Nanobody variants against a Puniceicoccales transcriptional repressor

Target sequence: MTQQREVIMSVIEASGRPLTREEIVKLGRQQIARLGSATVDRAIRDLVSNFQLIGVEFPGQPKRYEPPAEYAHPHFICRECEKVYDLPIKMQLPKIEPPVGFDISGGEVIYSGKCPDCR

Starting nanobody: QVQLVESGGGLVQAGGSLRLSCTASGRTDDIRSMAWFRQAPGKEREFLATVILSDGRTYYMDSVKGRFTISRDKGKNTVYLQMDSLKPEDTAVYYCTARDKYFGFFAYWGQGTQVTVSS

Here is the predicted structure of the unmutated complex.
Amino acid sequence: MTQQREVIMSVIEASGRPLTREEIVKLGRQQIARLGSATVDRAIRDLVSNFQLIGVEFPGQPKRYEPPAEYAHPHFICRECEKVYDLPIKMQLPKIEPPVGFDISGGEVIYSGKCPDCR
Amino acid sequence: QVQLVESGGGLVQAGGSLRLSCTASGRTDDIRSMAWFRQAPGKEREFLATVILSDGRTYYMDSVKGRFTISRDKGKNTVYLQMDSLKPEDTAVYYCTARDKYFGFFAYWGQGTQVTVSS
């Protein structure tokens, strides 16, 4: 168990961007050939609960994972390869008044386009 | 702003050892983790090892685990890569890099130091 968790963390720590579960499995299998997706799911859940990873969620997209950061920041999704990247700026959300009865607890800024590999 | 300076590269015979150093200066309180990558001619840059500065946790690429050890000297903002049992395939330019704690990017890179392992 410890070796598999360490491989998963090494994959994430090596990455310059948030990774899906499938990407973590694929990259981890380059180090441990029989790394199962159920094992990855369990390890990710444990790492998130221990604040060693955070989840990045997009509507209609697989969840992605990256190391924690202090600032909330916008993300970029490539429309061709669907890789997600962090944008190194603080997130700024439009100032709005909540509609009656709504309690806004947060927001996300997402850009899309072509990444350097697909342009 | 953070500057990283590597040292300790050179020529070594196969089976030998070498210790690389990376010293961070400037706004070093902004650093989450420090890591080593390498790039051999004609190959993609490859993650080797990282240390999380807040608690000292380390993660390794499985292929170097047991031969390479990352460590740090808290008082000097210095991270080391001890490389033992060196092989000709370890010949590469070795880069020190740091993730910032605000956005989590590999925001800072050293210039690299050449390691050459002769047979």

The site combined a helical face of the target, around E13, with its loops at E70–H73 and L87–K90. The nanobody's R32, T50, Y59 and R99 gathered at the helix, its framework reached target E6, A14 and Q31, and its CDR3 residues 101–105 lay against the loops. Numbering is sequential along each chain, and changes are always in the nanobody. Every structure and outcome here was computed, and none was measured in a laboratory.

1. Y59F+F103Y. In the starting design, Y59 lay against target M9, S10 and E13, and F103 against target Y71, H73 and P88–K90. The variant ranked worse and could not be placed reliably. One ring lost a hydroxyl and the other gained one, so polarity may have mattered at either position.

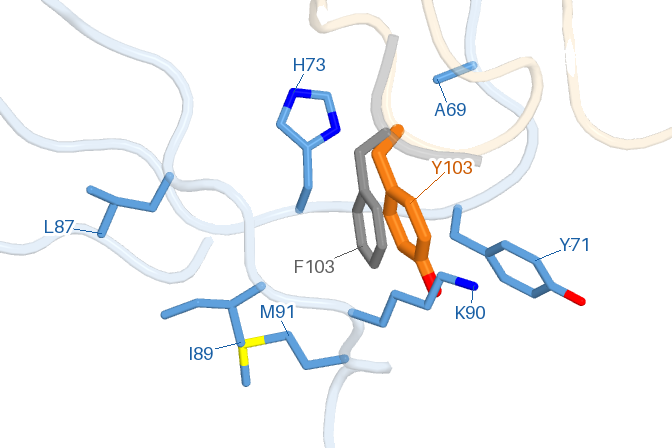
F103Y near target Y71, H73 and I89, with the old side chain gray, the new one orange and target residues blue. Dashes in these pictures mark polar contacts in a single prediction; the description keeps to bonds found in a majority of the models.

2. R57E+K101Y. R57 only grazed target Q52, while K101 rested on target E70 and shared a backbone hydrogen bond with it. Computed binding went down sharply, and the binding position became uncertain. Both changes removed positive charge, plausibly a cost against this glutamate-rich site.

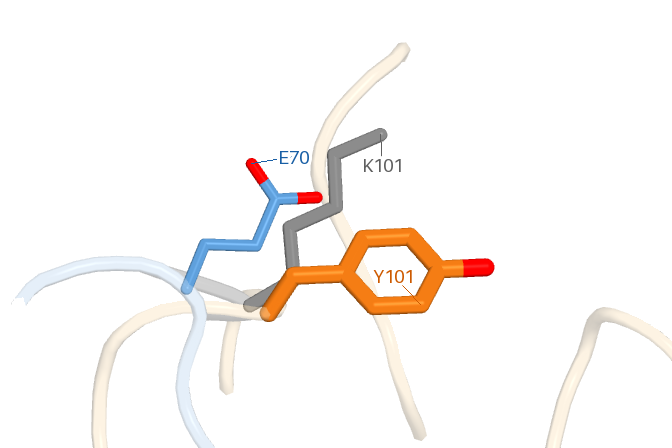
K101Y beside target E70, overlaid on the earlier pose.

3. R32I+F103R. R32 formed a salt bridge with target E13, and F103 covered the patch around target Y71 and I89. This was a far poorer predicted binder, with no dependable pose. Isoleucine cannot pair with a carboxylate, and arginine may have suited the largely nonpolar patch badly.

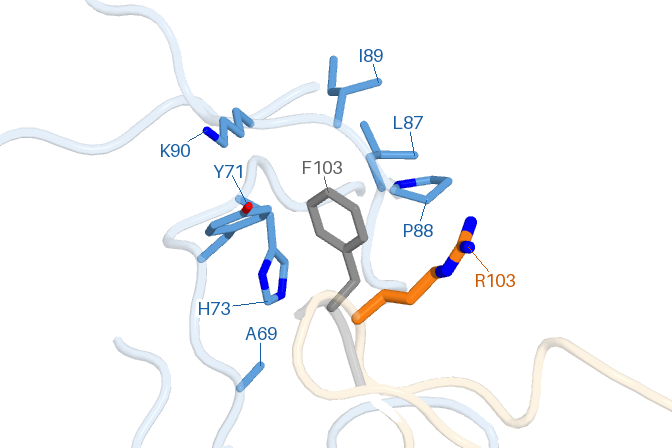
F103R near target Y71, I89 and K90, overlaid on the earlier pose.

4. Y59S+Y102V. Y59 covered the target helix, while Y102 lay along target E70 and Y71, bonded backbone to backbone. The variant was far inferior by the score, and its placement was unresolved. Replacing both rings with small side chains probably gave up too much contact surface.

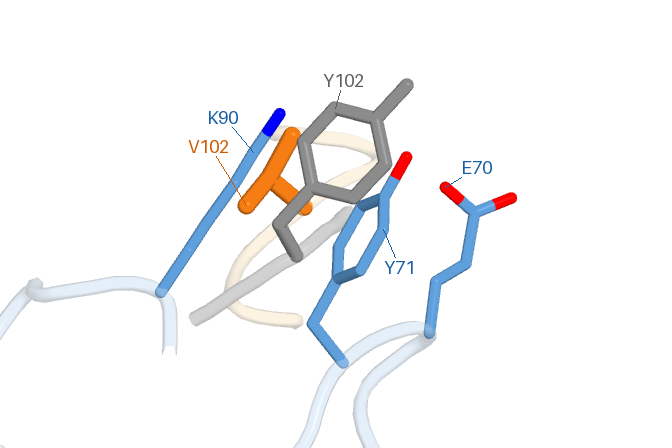
Y102V with target E70, Y71 and K90.

5. R57S+Y102E. R57 sat at the margin by target Q52, and Y102 ran beside target E70 and Y71. The pair was predicted to weaken binding and left the interface ill defined. A glutamate next to target E70 may have been repelled, although the lost arginine could also have contributed.

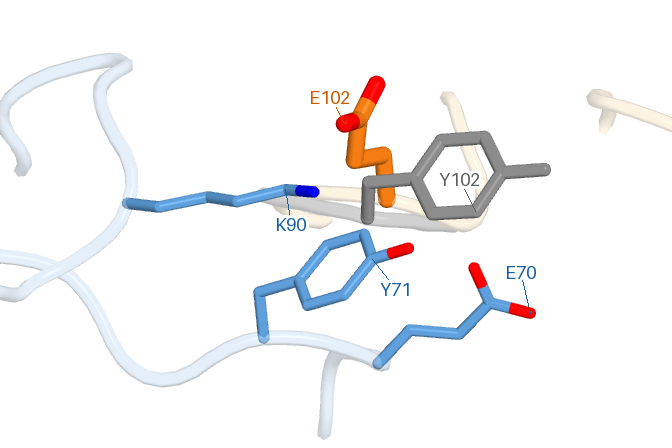
Y102E with target E70, Y71 and K90.

6. Y59L+Y102F. These tyrosines contacted target M9, S10 and E13, and target E70 and Y71, respectively. The variant ranked far worse, without a trustworthy pose. Hydrophobic bulk alone apparently did not suffice: the ring at 59 or either hydroxyl may have been needed.

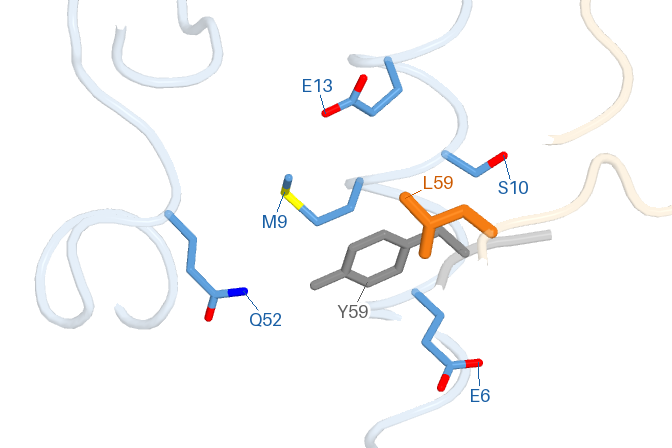
Y59L with target M9, S10 and E13.

7. R99L+F105Y. R99 made a salt bridge with target E13 and hydrogen bonds to the backbone of target I12, E13 and S15; F105 leaned on target D86–P88. Computed binding fell steeply, and no clear arrangement emerged. Leucine can make none of those polar interactions, which made R99L the likelier cause.

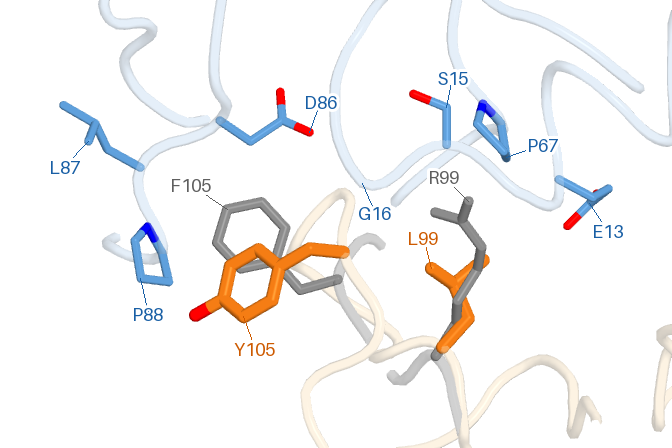
R99L and F105Y with target E13, S15 and D86–P88, overlaid on the earlier pose.

8. R32L+Y102K. R32 paired with target E13, and Y102 contacted target E70 and Y71. The result was a much poorer predicted binder whose position was uncertain. As in variant 3, removing the arginine accompanied a large loss, suggesting that the salt bridge mattered, though a second change again confounded the comparison.

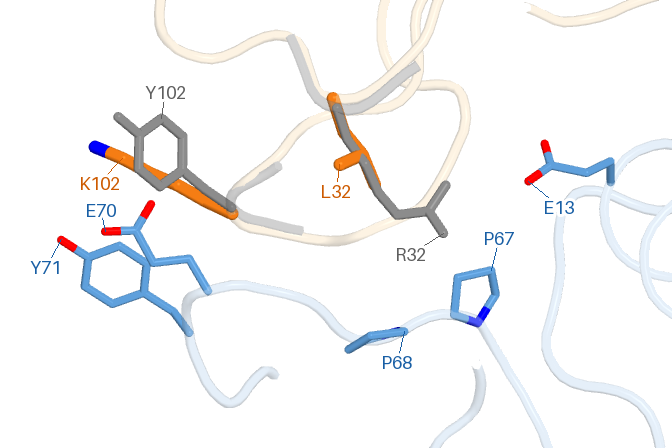
R32L and Y102K with target E13, E70 and Y71.

9. K101Y+F106H. K101 lay on target E70, and F106 on target A14. The changes were predicted to weaken binding greatly, and the complex was poorly defined. K101Y also appeared in variant 2, which pointed toward a preference for positive charge near target E70 without isolating it.

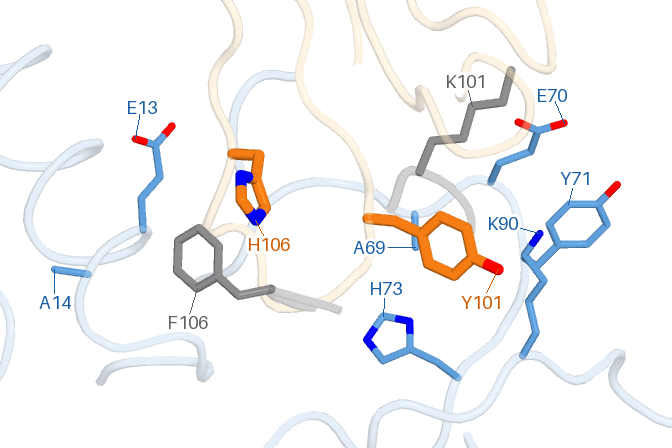
K101Y and F106H with target A14, E70 and Y71.

10. F105P+F106E. F105 rested against target D86–P88, and F106 against target A14. The variant ranked better and became the working design. P105 only brushed target G16, and E106 had no lasting contact. Elsewhere, nanobody Y60 and D62 gained hydrogen bonds to target E6 and Q3, and K65 settled against target E6, while R99 lost its bonds to the backbone of target I12 and S15. Proline restricts backbone motion and may have reshaped CDR3, but the new side chains' own contacts did not explain the gain.

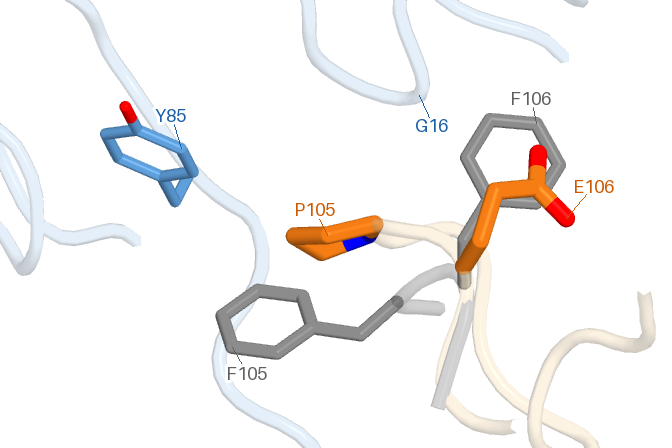
F105P and F106E near target G16 and Y85, with the old binder overlaid on the new pose.

11. E106Y+A107L. Neither E106 nor A107 touched the target consistently. Computed binding went up, and both changes were carried forward. Y106 formed a hydrogen bond to the backbone of target E13, while L107 stayed clear of the target. Trading a negative charge for a hydrogen-bond donor near an acidic residue plausibly helped, though an indirect effect of leucine remained possible.

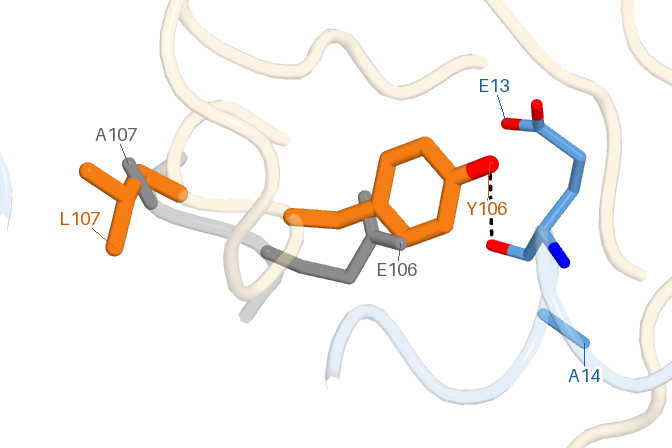
E106Y and A107L near target E13 and A14.

12. R32S+Y106V. R32 engaged the side chain of target E13, and Y106 its backbone. Against the working design, the variant was far inferior by the score and had no reliable placement. Serine is short and uncharged, and valine lacks a hydroxyl, so both holds on that glutamate were probably lost.

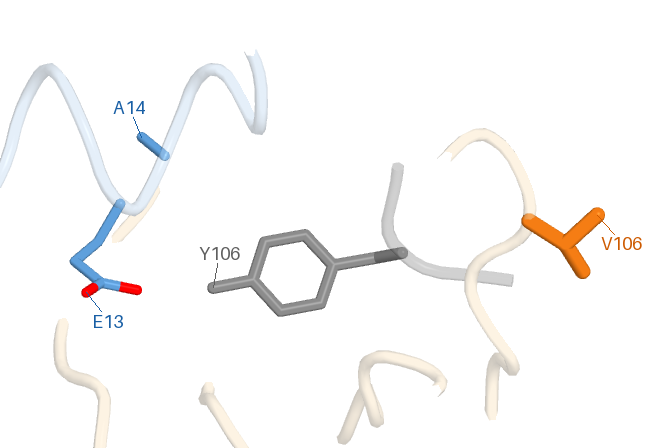
Y106V near target E13 and A14, overlaid on the earlier pose.

13. L53W+F103N. L53 had no regular target contact. F103 had by now shifted from its original patch to lie against target I12, E13, G16, R17, E66 and P67. This was a far better predicted binder, and it became the working design. N103 hydrogen-bonded to the backbone of target P67 and lay against target A69 and D86; W53 remained out of contact. Nanobody D30 gained a hydrogen bond to target Y71, while Y59 and Y60 lost theirs to target Q52 and E6. A small amide may have suited the exposed backbone better than a ring, but its effect could not be separated from the tryptophan's.

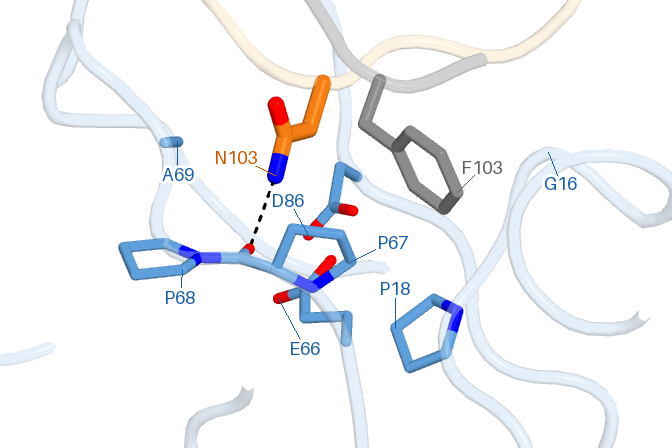
F103N with target P67, A69 and D86.

14. D100Q+P105S. D100 grazed target P88, and P105 lightly touched target G16, Y85, D86 and P88. The variant ranked far worse, and the pose became doubtful. Such faint contacts hardly explained the loss; either residue may instead have supported the shape of CDR3.

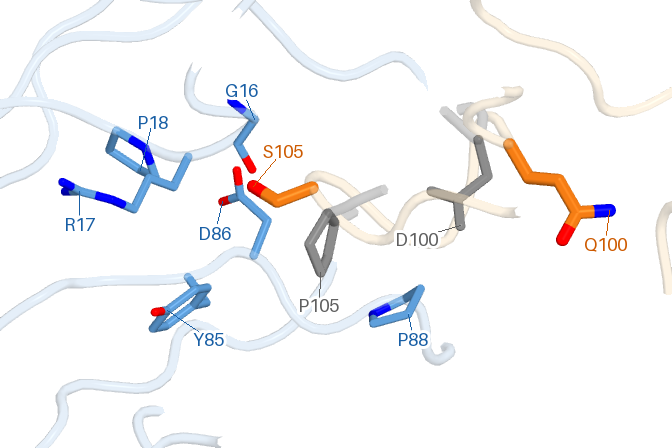
D100Q and P105S near target G16, D86 and P88, overlaid on the earlier pose.

15. D30V+R57M. D30 lay against target Y71 and hydrogen-bonded to it, while R57 skimmed target Q52. Computed binding was essentially unchanged, and the working design was kept. Neither replacement held a target contact, suggesting that these peripheral interactions were dispensable.

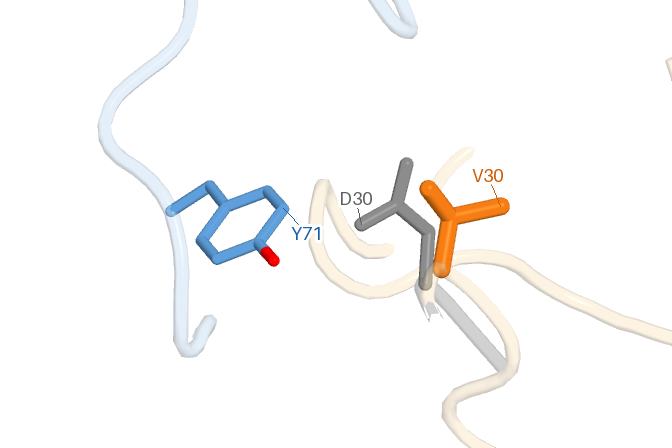
D30V beside target Y71.

16. D30S+T50H. D30 contacted target Y71, and T50 sat against target E13. The pair was predicted to weaken binding substantially. S30 lost touch with the target, while H50 still met target E13. Since variant 15 had shed the D30 contact at little apparent cost, the bulkier histidine was the likelier cause, perhaps by crowding the residues around that glutamate.

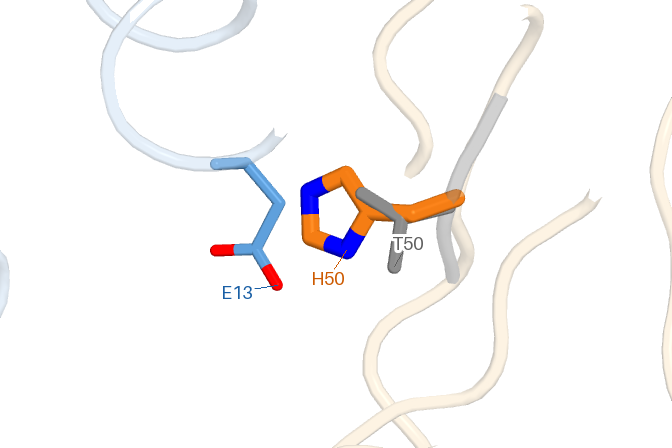
T50H beside target E13.

17. D100E+Y102R. D100 lay at the edge of target P88. Y102 now occupied the patch first held by F103, against target Y71, H73 and P88–K90, with a backbone hydrogen bond to target H73. Computed binding dropped heavily, leaving no credible pose. As in variant 3, arginine replaced the ring on this patch, which may favor an aromatic group, though lengthening D100 could also have disturbed the loop.

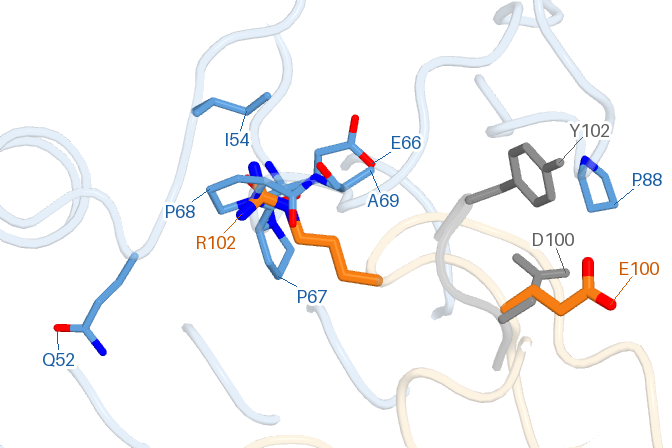
D100E and Y102R near target E66, P67 and P88, overlaid on the earlier pose.

18. K101R+Y106F. K101 had a salt bridge to target E70 and backbone hydrogen bonds with target E70 and Y71. Y106 bonded to the backbone of target E13 and rested on target G16. The variant was inferior by the score. R101 kept the salt bridge but reached target Y71 with a different hydrogen bond, and nanobody D30 lost its contact there. F106 lay against target A14 and G16 without a hydrogen bond. Either the missing hydroxyl or the rearrangement around the larger arginine could have been responsible.

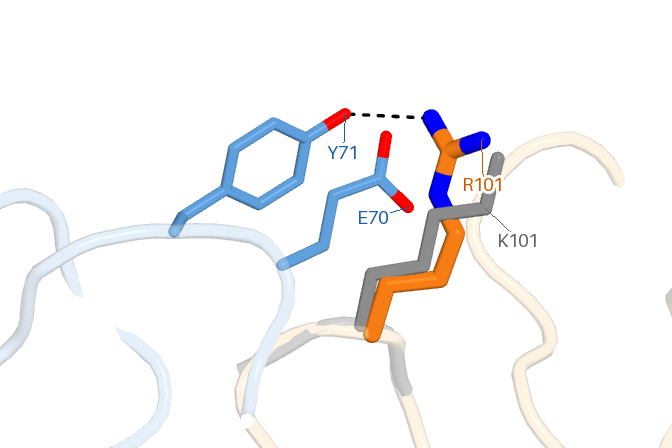
K101R with target E70 and Y71.

19. T50Y+P105V. T50 contacted target E13, and P105 brushed target G16, Y85, D86 and P88. The variant ranked far worse and could not be positioned with confidence. It echoed variants 16 and 14: a large ring at 50 may not have fitted, and losing proline may have loosened CDR3.

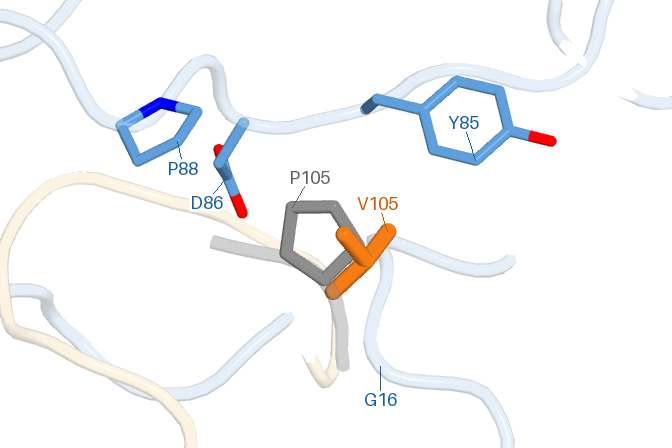
P105V near target G16, Y85 and P88, overlaid on the earlier pose.

The best design was variant 13, carrying L53W+F103N+F105P+F106Y+A107L. It ranked far better than the start, and its predicted interface was confident.

Final nanobody: QVQLVESGGGLVQAGGSLRLSCTASGRTDDIRSMAWFRQAPGKEREFLATVIWSDGRTYYMDSVKGRFTISRDKGKNTVYLQMDSLKPEDTAVYYCTARDKYNGPYLYWGQGTQVTVSS

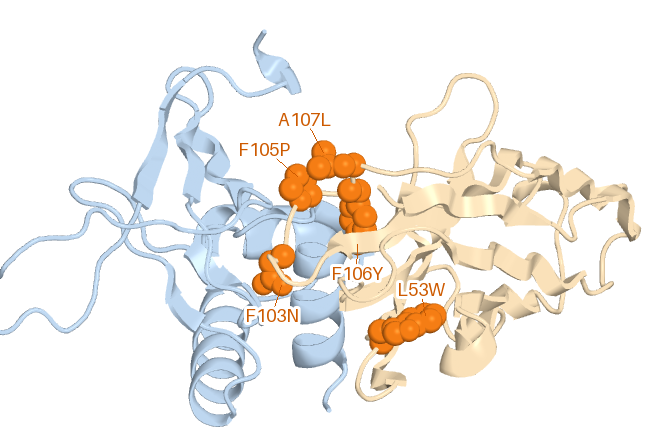
The final complex, with the target pale blue, the nanobody pale orange and side chains that differ from the start as orange spheres.

Because changes came in pairs, the preferences at single positions are inferences. Around target E13, the predictions favor nanobody arginines at 32 and 99 for salt bridges, a compact residue such as threonine at 50, tyrosine at 59 across the helix, and tyrosine at 106 to reach the backbone. At the target's loops, they favor lysine at nanobody 101 beside target E70, tyrosine at 102 on the patch around target Y71 and I89, and asparagine at 103 by the backbone of target P67.

Nanobody D100 and P105 appear worth keeping, possibly for loop shape, while positions 30 and 57 look more tolerant. W53 and L107 accompanied gains without steady target contacts, and the framework contacts from F47, M61, D62 and K65 went untested. The predictions argue against removing the positive charges facing target E13 and E70, putting a ring at nanobody 50, or replacing the tyrosines at 59 and 102.